Editing a minibinder against an ATPase from Sulfolobus islandicus

The target is an ATPase from Sulfolobus islandicus, or possibly one domain of it: MSYYGNLRSLGYTHHRAQDEVTKIARTIILSEFSSLSEIQQVIIKALSIMKQSRWRDLKKVSEGFLRRDIKDWTFNHALKQLINERIILKENEKYSLIDPLYSIVQ

The starting design is a 67-residue minibinder: SEEEDEEDEIVDRLVELIYRVLDAEDEEELREAERALREFLKEHYGLDDDQVDVVIAFVLESREAQQ

Here is the predicted structure of the unmutated complex.
């Protein structure tokens, strides 16, 4: 954890010419992501790989990141929350990320 | 259907490759598992180098959380 934080800090320290608007946007997205539940976070991680995914696959990959089963009701609740927050959308039985900036969250 | 079977196989392989990274016991196994996952992501999901780096970071974060 701290290793990744140190790398980002070094980047900010040595790159004063970097676009401050991009830096602010990335900080806002990282803060929003860290406030999500563990299950919501792995759903976003899974969709950053698959881009769009049916329910069955999304649940399987999400469980892969967690290395444990997720109850269907719990998983569906996390999906509903992410849809209400406009982070993901559901179209024709498939889920995908709305904002491409979420696909690069670390 | 044939399309669903292909998707099932790709997803199963993805999870397997994630587990290889999580389960790697030494640096050589980890490096090989990361390489295999990177190549798979580019081939089957069309991710570019930056996107692949993000995914690898996600998996490494999960690996550290389990230790």

The site is mostly helical. The target presents a nonpolar patch (Ile49, Met50, Val61, Phe65) bordered by charged residues (Lys45, Arg54, Arg56, Asp57, Lys60, Arg67), and the binder meets it mainly with its first and third helices. All structures and binding effects here are computed, not measured. Each step edits the current lead, meaning the best design so far, which is replaced only when a variant is predicted to do better.

1. Phe58Met changes a residue in the binder's third helix that rests against target Lys45, Phe65 and Val105. The predicted effect on binding, judged against the starting design, is a reduction. Methionine keeps only the Lys45 contact and the binder shifts. Binder Ser62 gains a hydrogen bond to that lysine, while binder Glu61 loses its salt bridge to it. A flexible chain probably fills this space less well than a broad ring.

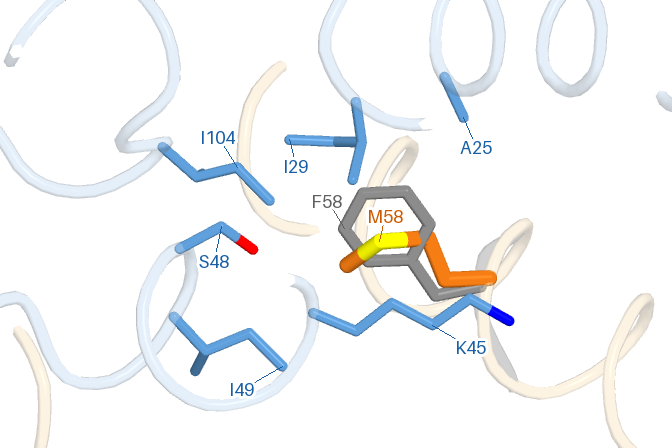
Phe58Met near target Lys45 and Ile49, with the old side chain gray, the new one orange and target residues blue. Only one of the repeated predictions is pictured each time, with dashes for its possible hydrogen bonds; the description keeps to bonds found in a majority of the models.

2. Glu7Thr replaces a glutamate in the binder's first helix that pairs with target Arg54 but also lies near the like-charged Asp57. Predicted consequence: strengthened binding, making this the current lead. Threonine only grazes those two residues, and binder Val54 now meets target Val105. Relief from repulsion may outweigh the lost salt bridge.

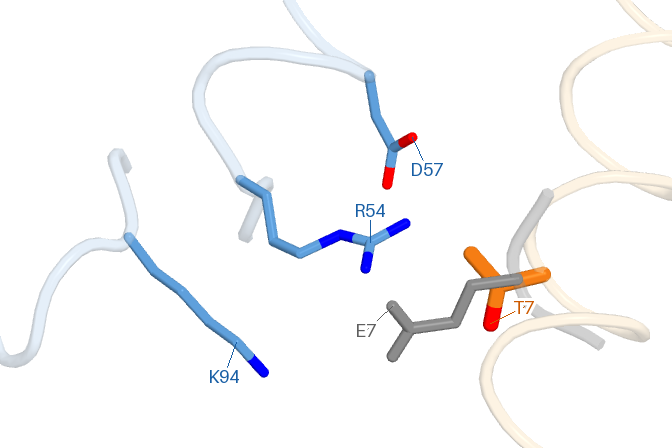
Glu7Thr beside target Arg54 and Asp57.

3. Asp8Glu lengthens a first-helix acid that forms salt bridges with target Arg54 and Arg56, close to Asp57. The likely effect is that binding gets weaker. Glutamate makes neither bridge and hardly reaches the target. The charge is unchanged, so the shorter aspartate seems to place it better between the arginines.

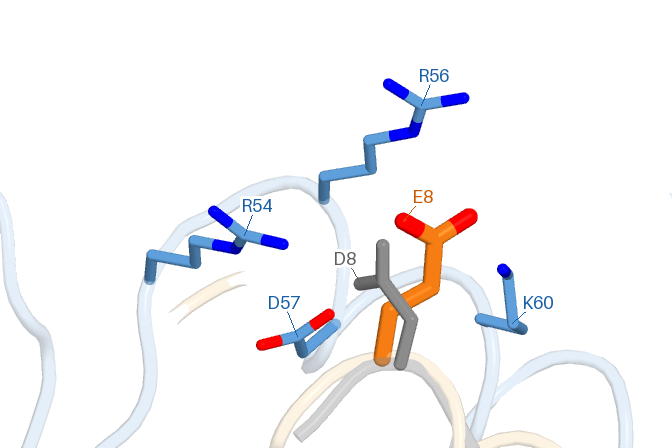
Asp8Glu with target Arg54, Arg56, Asp57 and Lys60.

4. Val11Ala trims a first-helix side chain lying against target Asp57 and Lys60. The computed effect on binding, relative to the current lead, is a large reduction. Alanine just brushes target Met50 and Asp57, and target Arg56 trades binder Asp8 for Asp12, which also comes near target Asp57. Even charged residues have carbon atoms to pack against, and valine's two methyl groups probably make use of them.

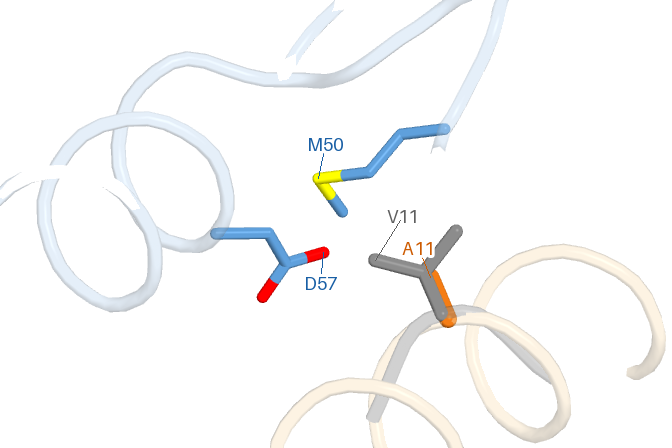
Val11Ala near target Met50 and Asp57.

5. Leu47His alters a binder loop residue that has only glancing contact with target Ser48, Ile49 and Lys51. Expected consequence: stronger binding, and this becomes the current lead. Histidine hydrogen bonds to the backbone of target Ile49 and packs against Ile49 and Lys51. Binder Arg38 and the backbone of binder Tyr45 gain hydrogen bonds to target Gln18 and Lys51, respectively, and binder Thr7 settles against target Arg54. A ring that can both pack and hydrogen bond appears to suit this edge better than leucine.

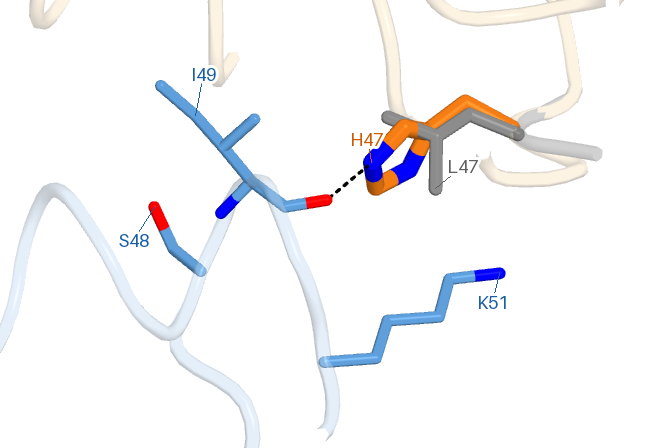
Leu47His alongside target Ser48, Ile49 and Lys51.

6. Leu14Met/Ser62Ile edits the binder's first and third helices. Leu14 sits on target Ile49, Met50 and Val61, while Ser62 hydrogen bonds to target Lys45 and touches Phe65. The likely effect is that binding gets much weaker. Methionine keeps all of leucine's partners, but isoleucine keeps only Phe65, and binder His47 no longer packs against target Lys51. Losing the serine hydroxyl is a plausible cost, although the two edits cannot be separated here.

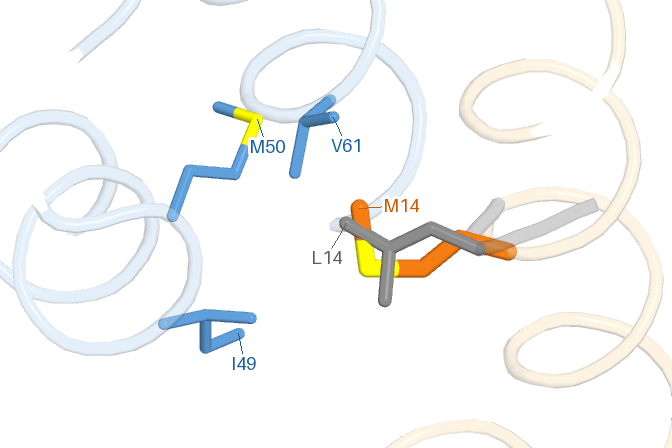
Leu14Met against target Ile49, Met50 and Val61.

7. Thr7Glu/Asp50Ser changes the binder threonine resting on target Arg54 and a third-helix aspartate that hydrogen bonds to target Ser2. The predicted effect on binding is neutral, so the current lead stays. Glutamate recovers both its Arg54 salt bridge and its awkward proximity to target Asp57, while the new serine scarcely touches the target. Given step 2, either the edits offset each other or threonine's advantage depends on the rest of the design.

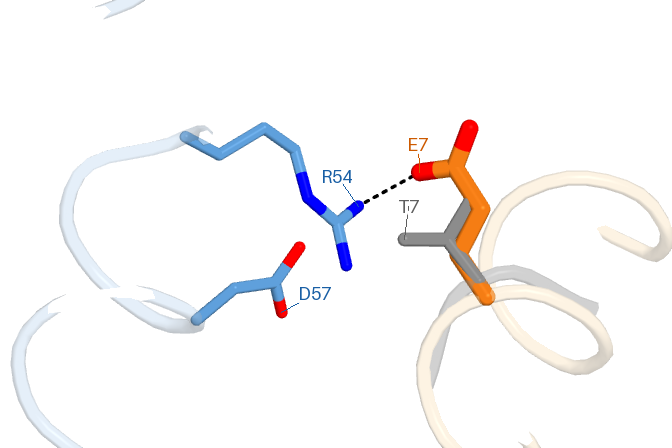
Thr7Glu next to target Arg54 and Asp57.

8. Glu4Trp/Val54Ala replaces a first-helix glutamate that skims target Arg54 and Arg56, and a third-helix valine that packs against target Val105. Computed consequence: greatly weakened binding. Tryptophan lies on target Arg56, but alanine makes no lasting contact, and the hydrogen bonds that binder Arg38 and Tyr45 gained in step 5 disappear. Lost valine packing may be responsible, though the bulky tryptophan could contribute.

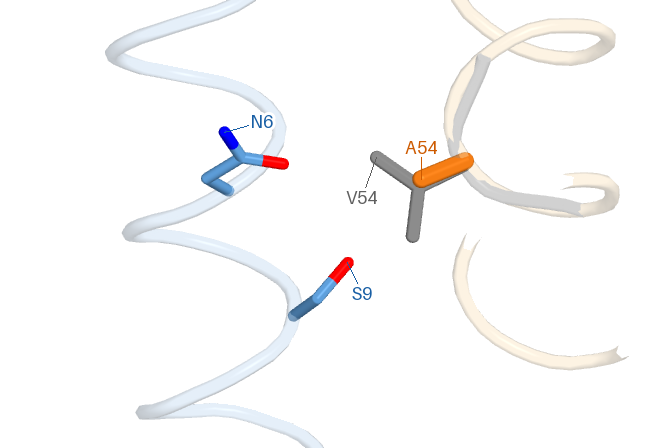
Val54Ala with target Asn6 and Ser9.

9. Asp8Glu/Val54Lys changes the binder aspartate bridging target Arg54 and Arg56, together with the valine on target Val105. Binding is expected to get much weaker. The binder shifts, glutamate holds only target Arg56, and lysine moves over to target Ile104. Binder Glu4 picks up target Arg54. Asp8Glu was already unfavorable alone, and putting a charge into a nonpolar contact probably adds to the cost.

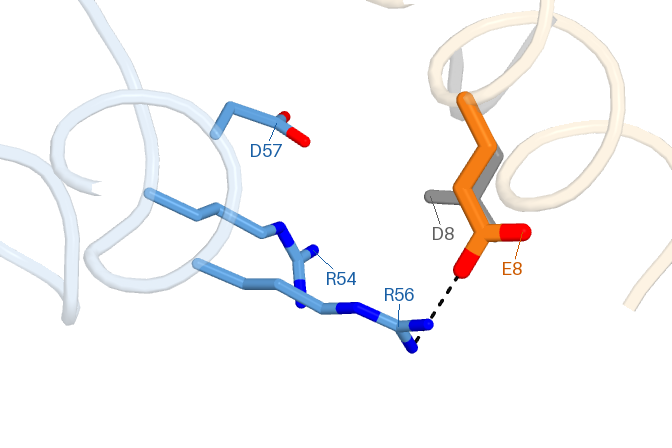
Asp8Glu among target Arg54, Arg56 and Asp57.

10. Leu14Asp puts an acid in place of the binder leucine covering target Ile49, Met50 and Val61. The modelled effect on binding, judged against the current lead, is a large reduction. No reliable bound arrangement emerges, so there are no new contacts to describe. Burying a carboxylate among nonpolar side chains would strip away its water with no compensating partner.

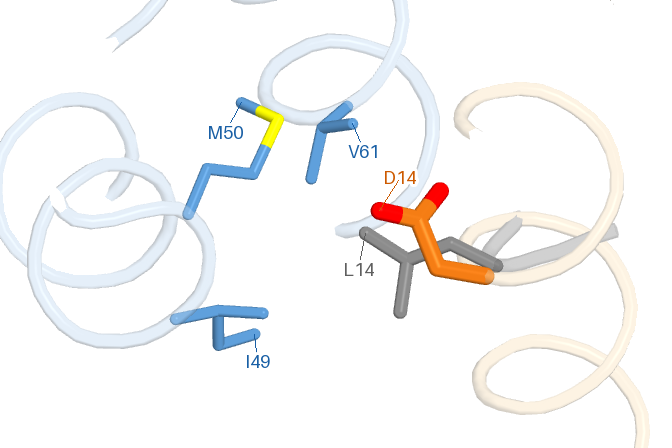
Leu14Asp with target Ile49, Met50 and Val61.

11. Asp8Ser/Val59Arg replaces the binder acid paired with target Arg54 and Arg56, and a third-helix valine touching target Phe65. Predicted consequence: much weaker binding. The model cannot place this binder with confidence. Serine cannot form salt bridges, and arginine brings a bulky positive group to a nonpolar contact, so either edit could be the cause.

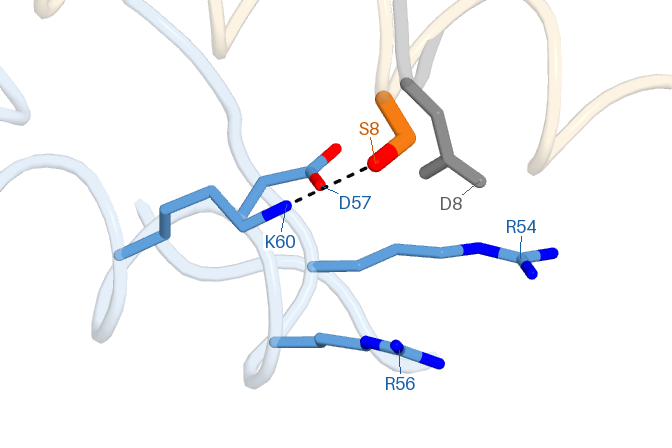
Asp8Ser near target Arg54, Arg56 and Lys60.

12. Ser62Val swaps out the binder serine that hydrogen bonds to target Lys45 and touches Phe65. The likely effect is that binding gets weaker. Valine retains the Phe65 contact but cannot hydrogen bond to the lysine, and binder Val54 loses target Val105. Together with step 6, this suggests that a small polar side chain fits here better than a branched, greasy one.

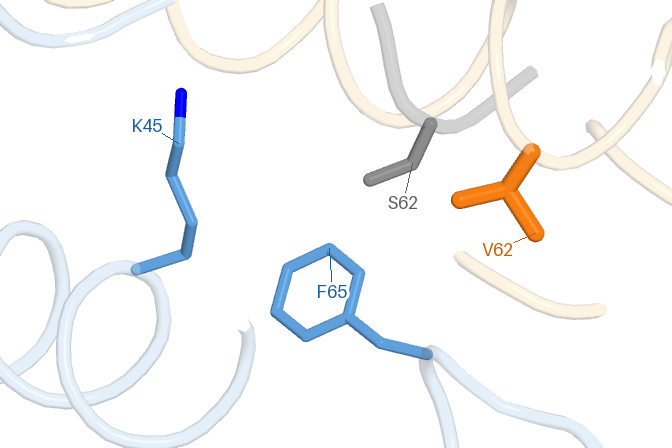
Ser62Val with target Lys45 and Phe65.

13. Ile56Leu changes a binder residue in the third helix that only just reaches target Gln18. The predicted effect on binding is a reduction. Leucine has no consistent target contact, binder Ala57 leaves target Thr22, and binder Val54 slides from target Val105 to Ile104. The faint original contact hardly explains this, so the altered shape may act through how the helix sits.

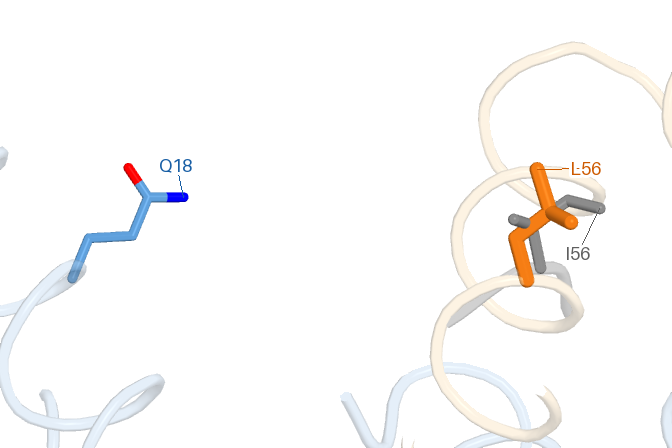
Ile56Leu near target Gln18.

14. Leu60Phe enlarges a third-helix binder residue that leans on target Gln18. Expected consequence: preserved binding, with no change of lead. Phenylalanine finds no stable partner on the target, and binder Thr7 comes off target Arg54. Neither lost contact seems to contribute much.

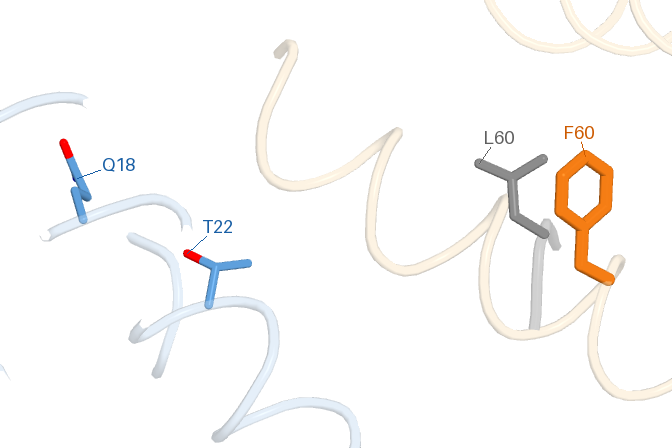
Leu60Phe near target Gln18 and Thr22.

15. Leu14Gly removes the binder side chain that sits on target Ile49, Met50 and Val61. The likely effect is that binding gets far weaker. Glycine makes no steady contact, and new contacts from binder Leu41 to target Ile49 and from binder His47 and Val55 to target Ser48 do not compensate. The edit probably leaves a cavity and may also loosen the helix. With step 10, it points to a need for nonpolar bulk here.

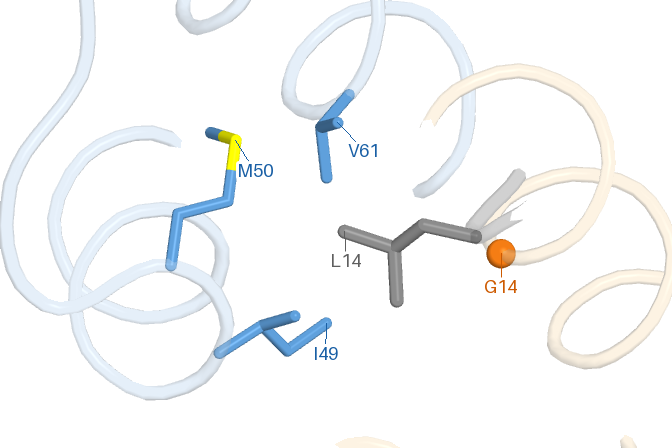
Leu14Gly facing target Ile49, Met50 and Val61.

16. Val15Gln replaces a first-helix binder valine nestled against target Lys60 and Val61. The computed effect on binding, compared with the current lead, is a large reduction. Glutamine still packs on Lys60 and adds a hydrogen bond to its backbone, but loses Val61. The extra hydrogen bond is apparently poor compensation for a close nonpolar fit.

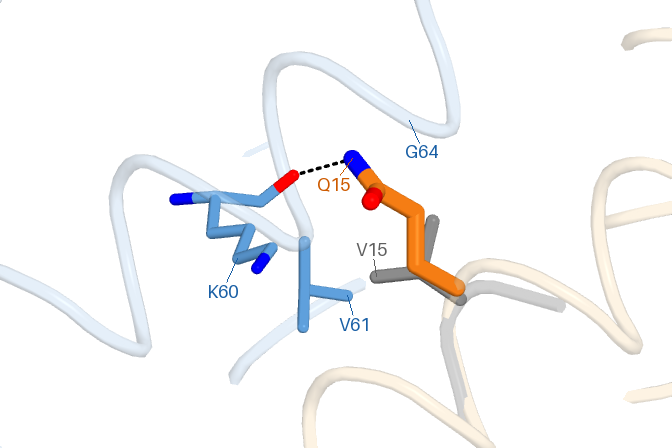
Val15Gln with target Lys60, Val61 and Gly64.

17. Leu22Trp/Gln66Trp changes the binder's first-helix leucine on target Arg67 and its third-helix glutamine, which hydrogen bonds to the backbone of target Phe65. Predicted consequence: weakened binding. Both tryptophans pack against Arg67, and Trp22 also reaches Phe65. Binder Tyr19 gains a hydrogen bond to target Gly64, but the glutamine's bond is gone and binder Val15 loses target Lys60. Two large rings may crowd this end of the site, though their separate effects are unknown.

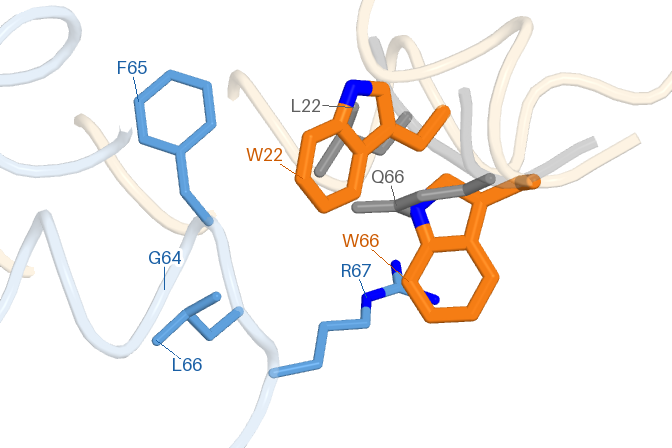
Leu22Trp and Gln66Trp around target Phe65 and Arg67.

18. Leu60Glu puts a charge where the binder's leucine touches target Gln18. The likely effect is that binding gets neither stronger nor weaker, and the current lead stays. Like phenylalanine in step 14, glutamate makes no lasting target contact, suggesting a tolerant position. The hydrogen bonds from binder Arg38 and Tyr45 also vanish, so their loss alone is unlikely to explain the earlier drops.

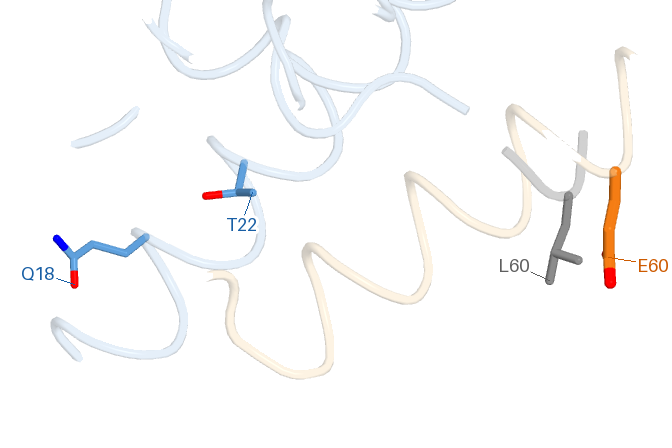
Leu60Glu near target Gln18 and Thr22.

19. Asp23Glu/Asp53Arg changes two binder aspartates: one in the first helix paired with target Arg67, and one in the third helix touching target Tyr4. The predicted effect on binding is an improvement, and both edits are carried forward. Glu23 gives up the salt bridge, while Arg53 keeps the Tyr4 contact and hydrogen bonds through its backbone to target Gln18. Binder Leu22 now reaches target Phe65, and binder Gln66 hydrogen bonds to target Arg67. These gains may outweigh the lost bridge, but neither edit can be credited alone.

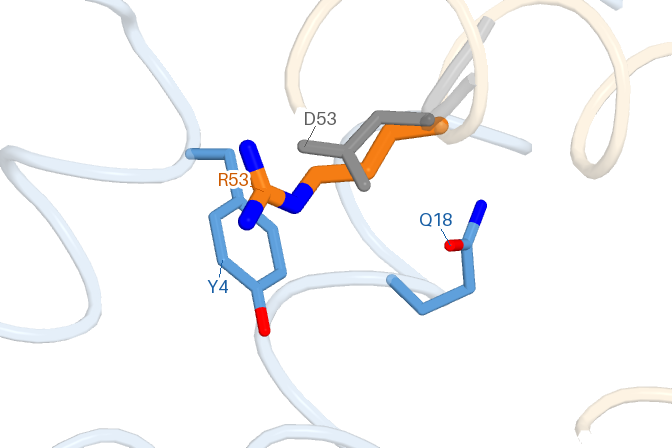
Asp53Arg with target Tyr4 and Gln18.

The best design overall carries Glu7Thr/Asp23Glu/Leu47His/Asp53Arg. It is predicted to bind far better than the start, with a confidently modelled interface.

Its sequence is: SEEEDETDEIVDRLVELIYRVLEAEDEEELREAERALREFLKEHYGHDDDQVRVVIAFVLESREAQQ

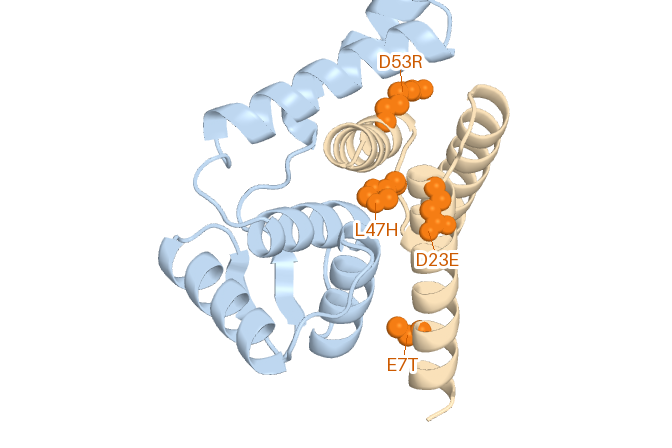
The final complex, with the target pale blue, the binder pale orange and side chains that differ from the start as orange spheres.

For this target, the predictions favor a closely fitted nonpolar core. Binder Leu14 covers target Ile49, Met50 and Val61, flanked by binder Val11 and Val15 on the target's Asp57 to Val61 stretch. Shrinking Val11, making Val15 polar, or giving position 14 a charge or no side chain carries a large predicted cost. On the binder's third helix, they favor the ring of Phe58 near target Lys45 and keeping the shape of Ile56. Binder Val54 and Val59 also look worth keeping, although they were only changed alongside other edits.

Around that core, the predictions favor well-placed polar groups: a short acid at binder position 8 for target Arg54 and Arg56, serine at 62 for target Lys45, and histidine at 47 for the backbone of target Ile49. Support is weaker for threonine at binder position 7, and arginine at 53 is favored only in combination with glutamate at 23. Binder position 60 tolerates quite different side chains. The changes to avoid are lengthening the acid at 8, making 62 greasy, placing two tryptophans by target Arg67, and trading core packing for a hydrogen bond.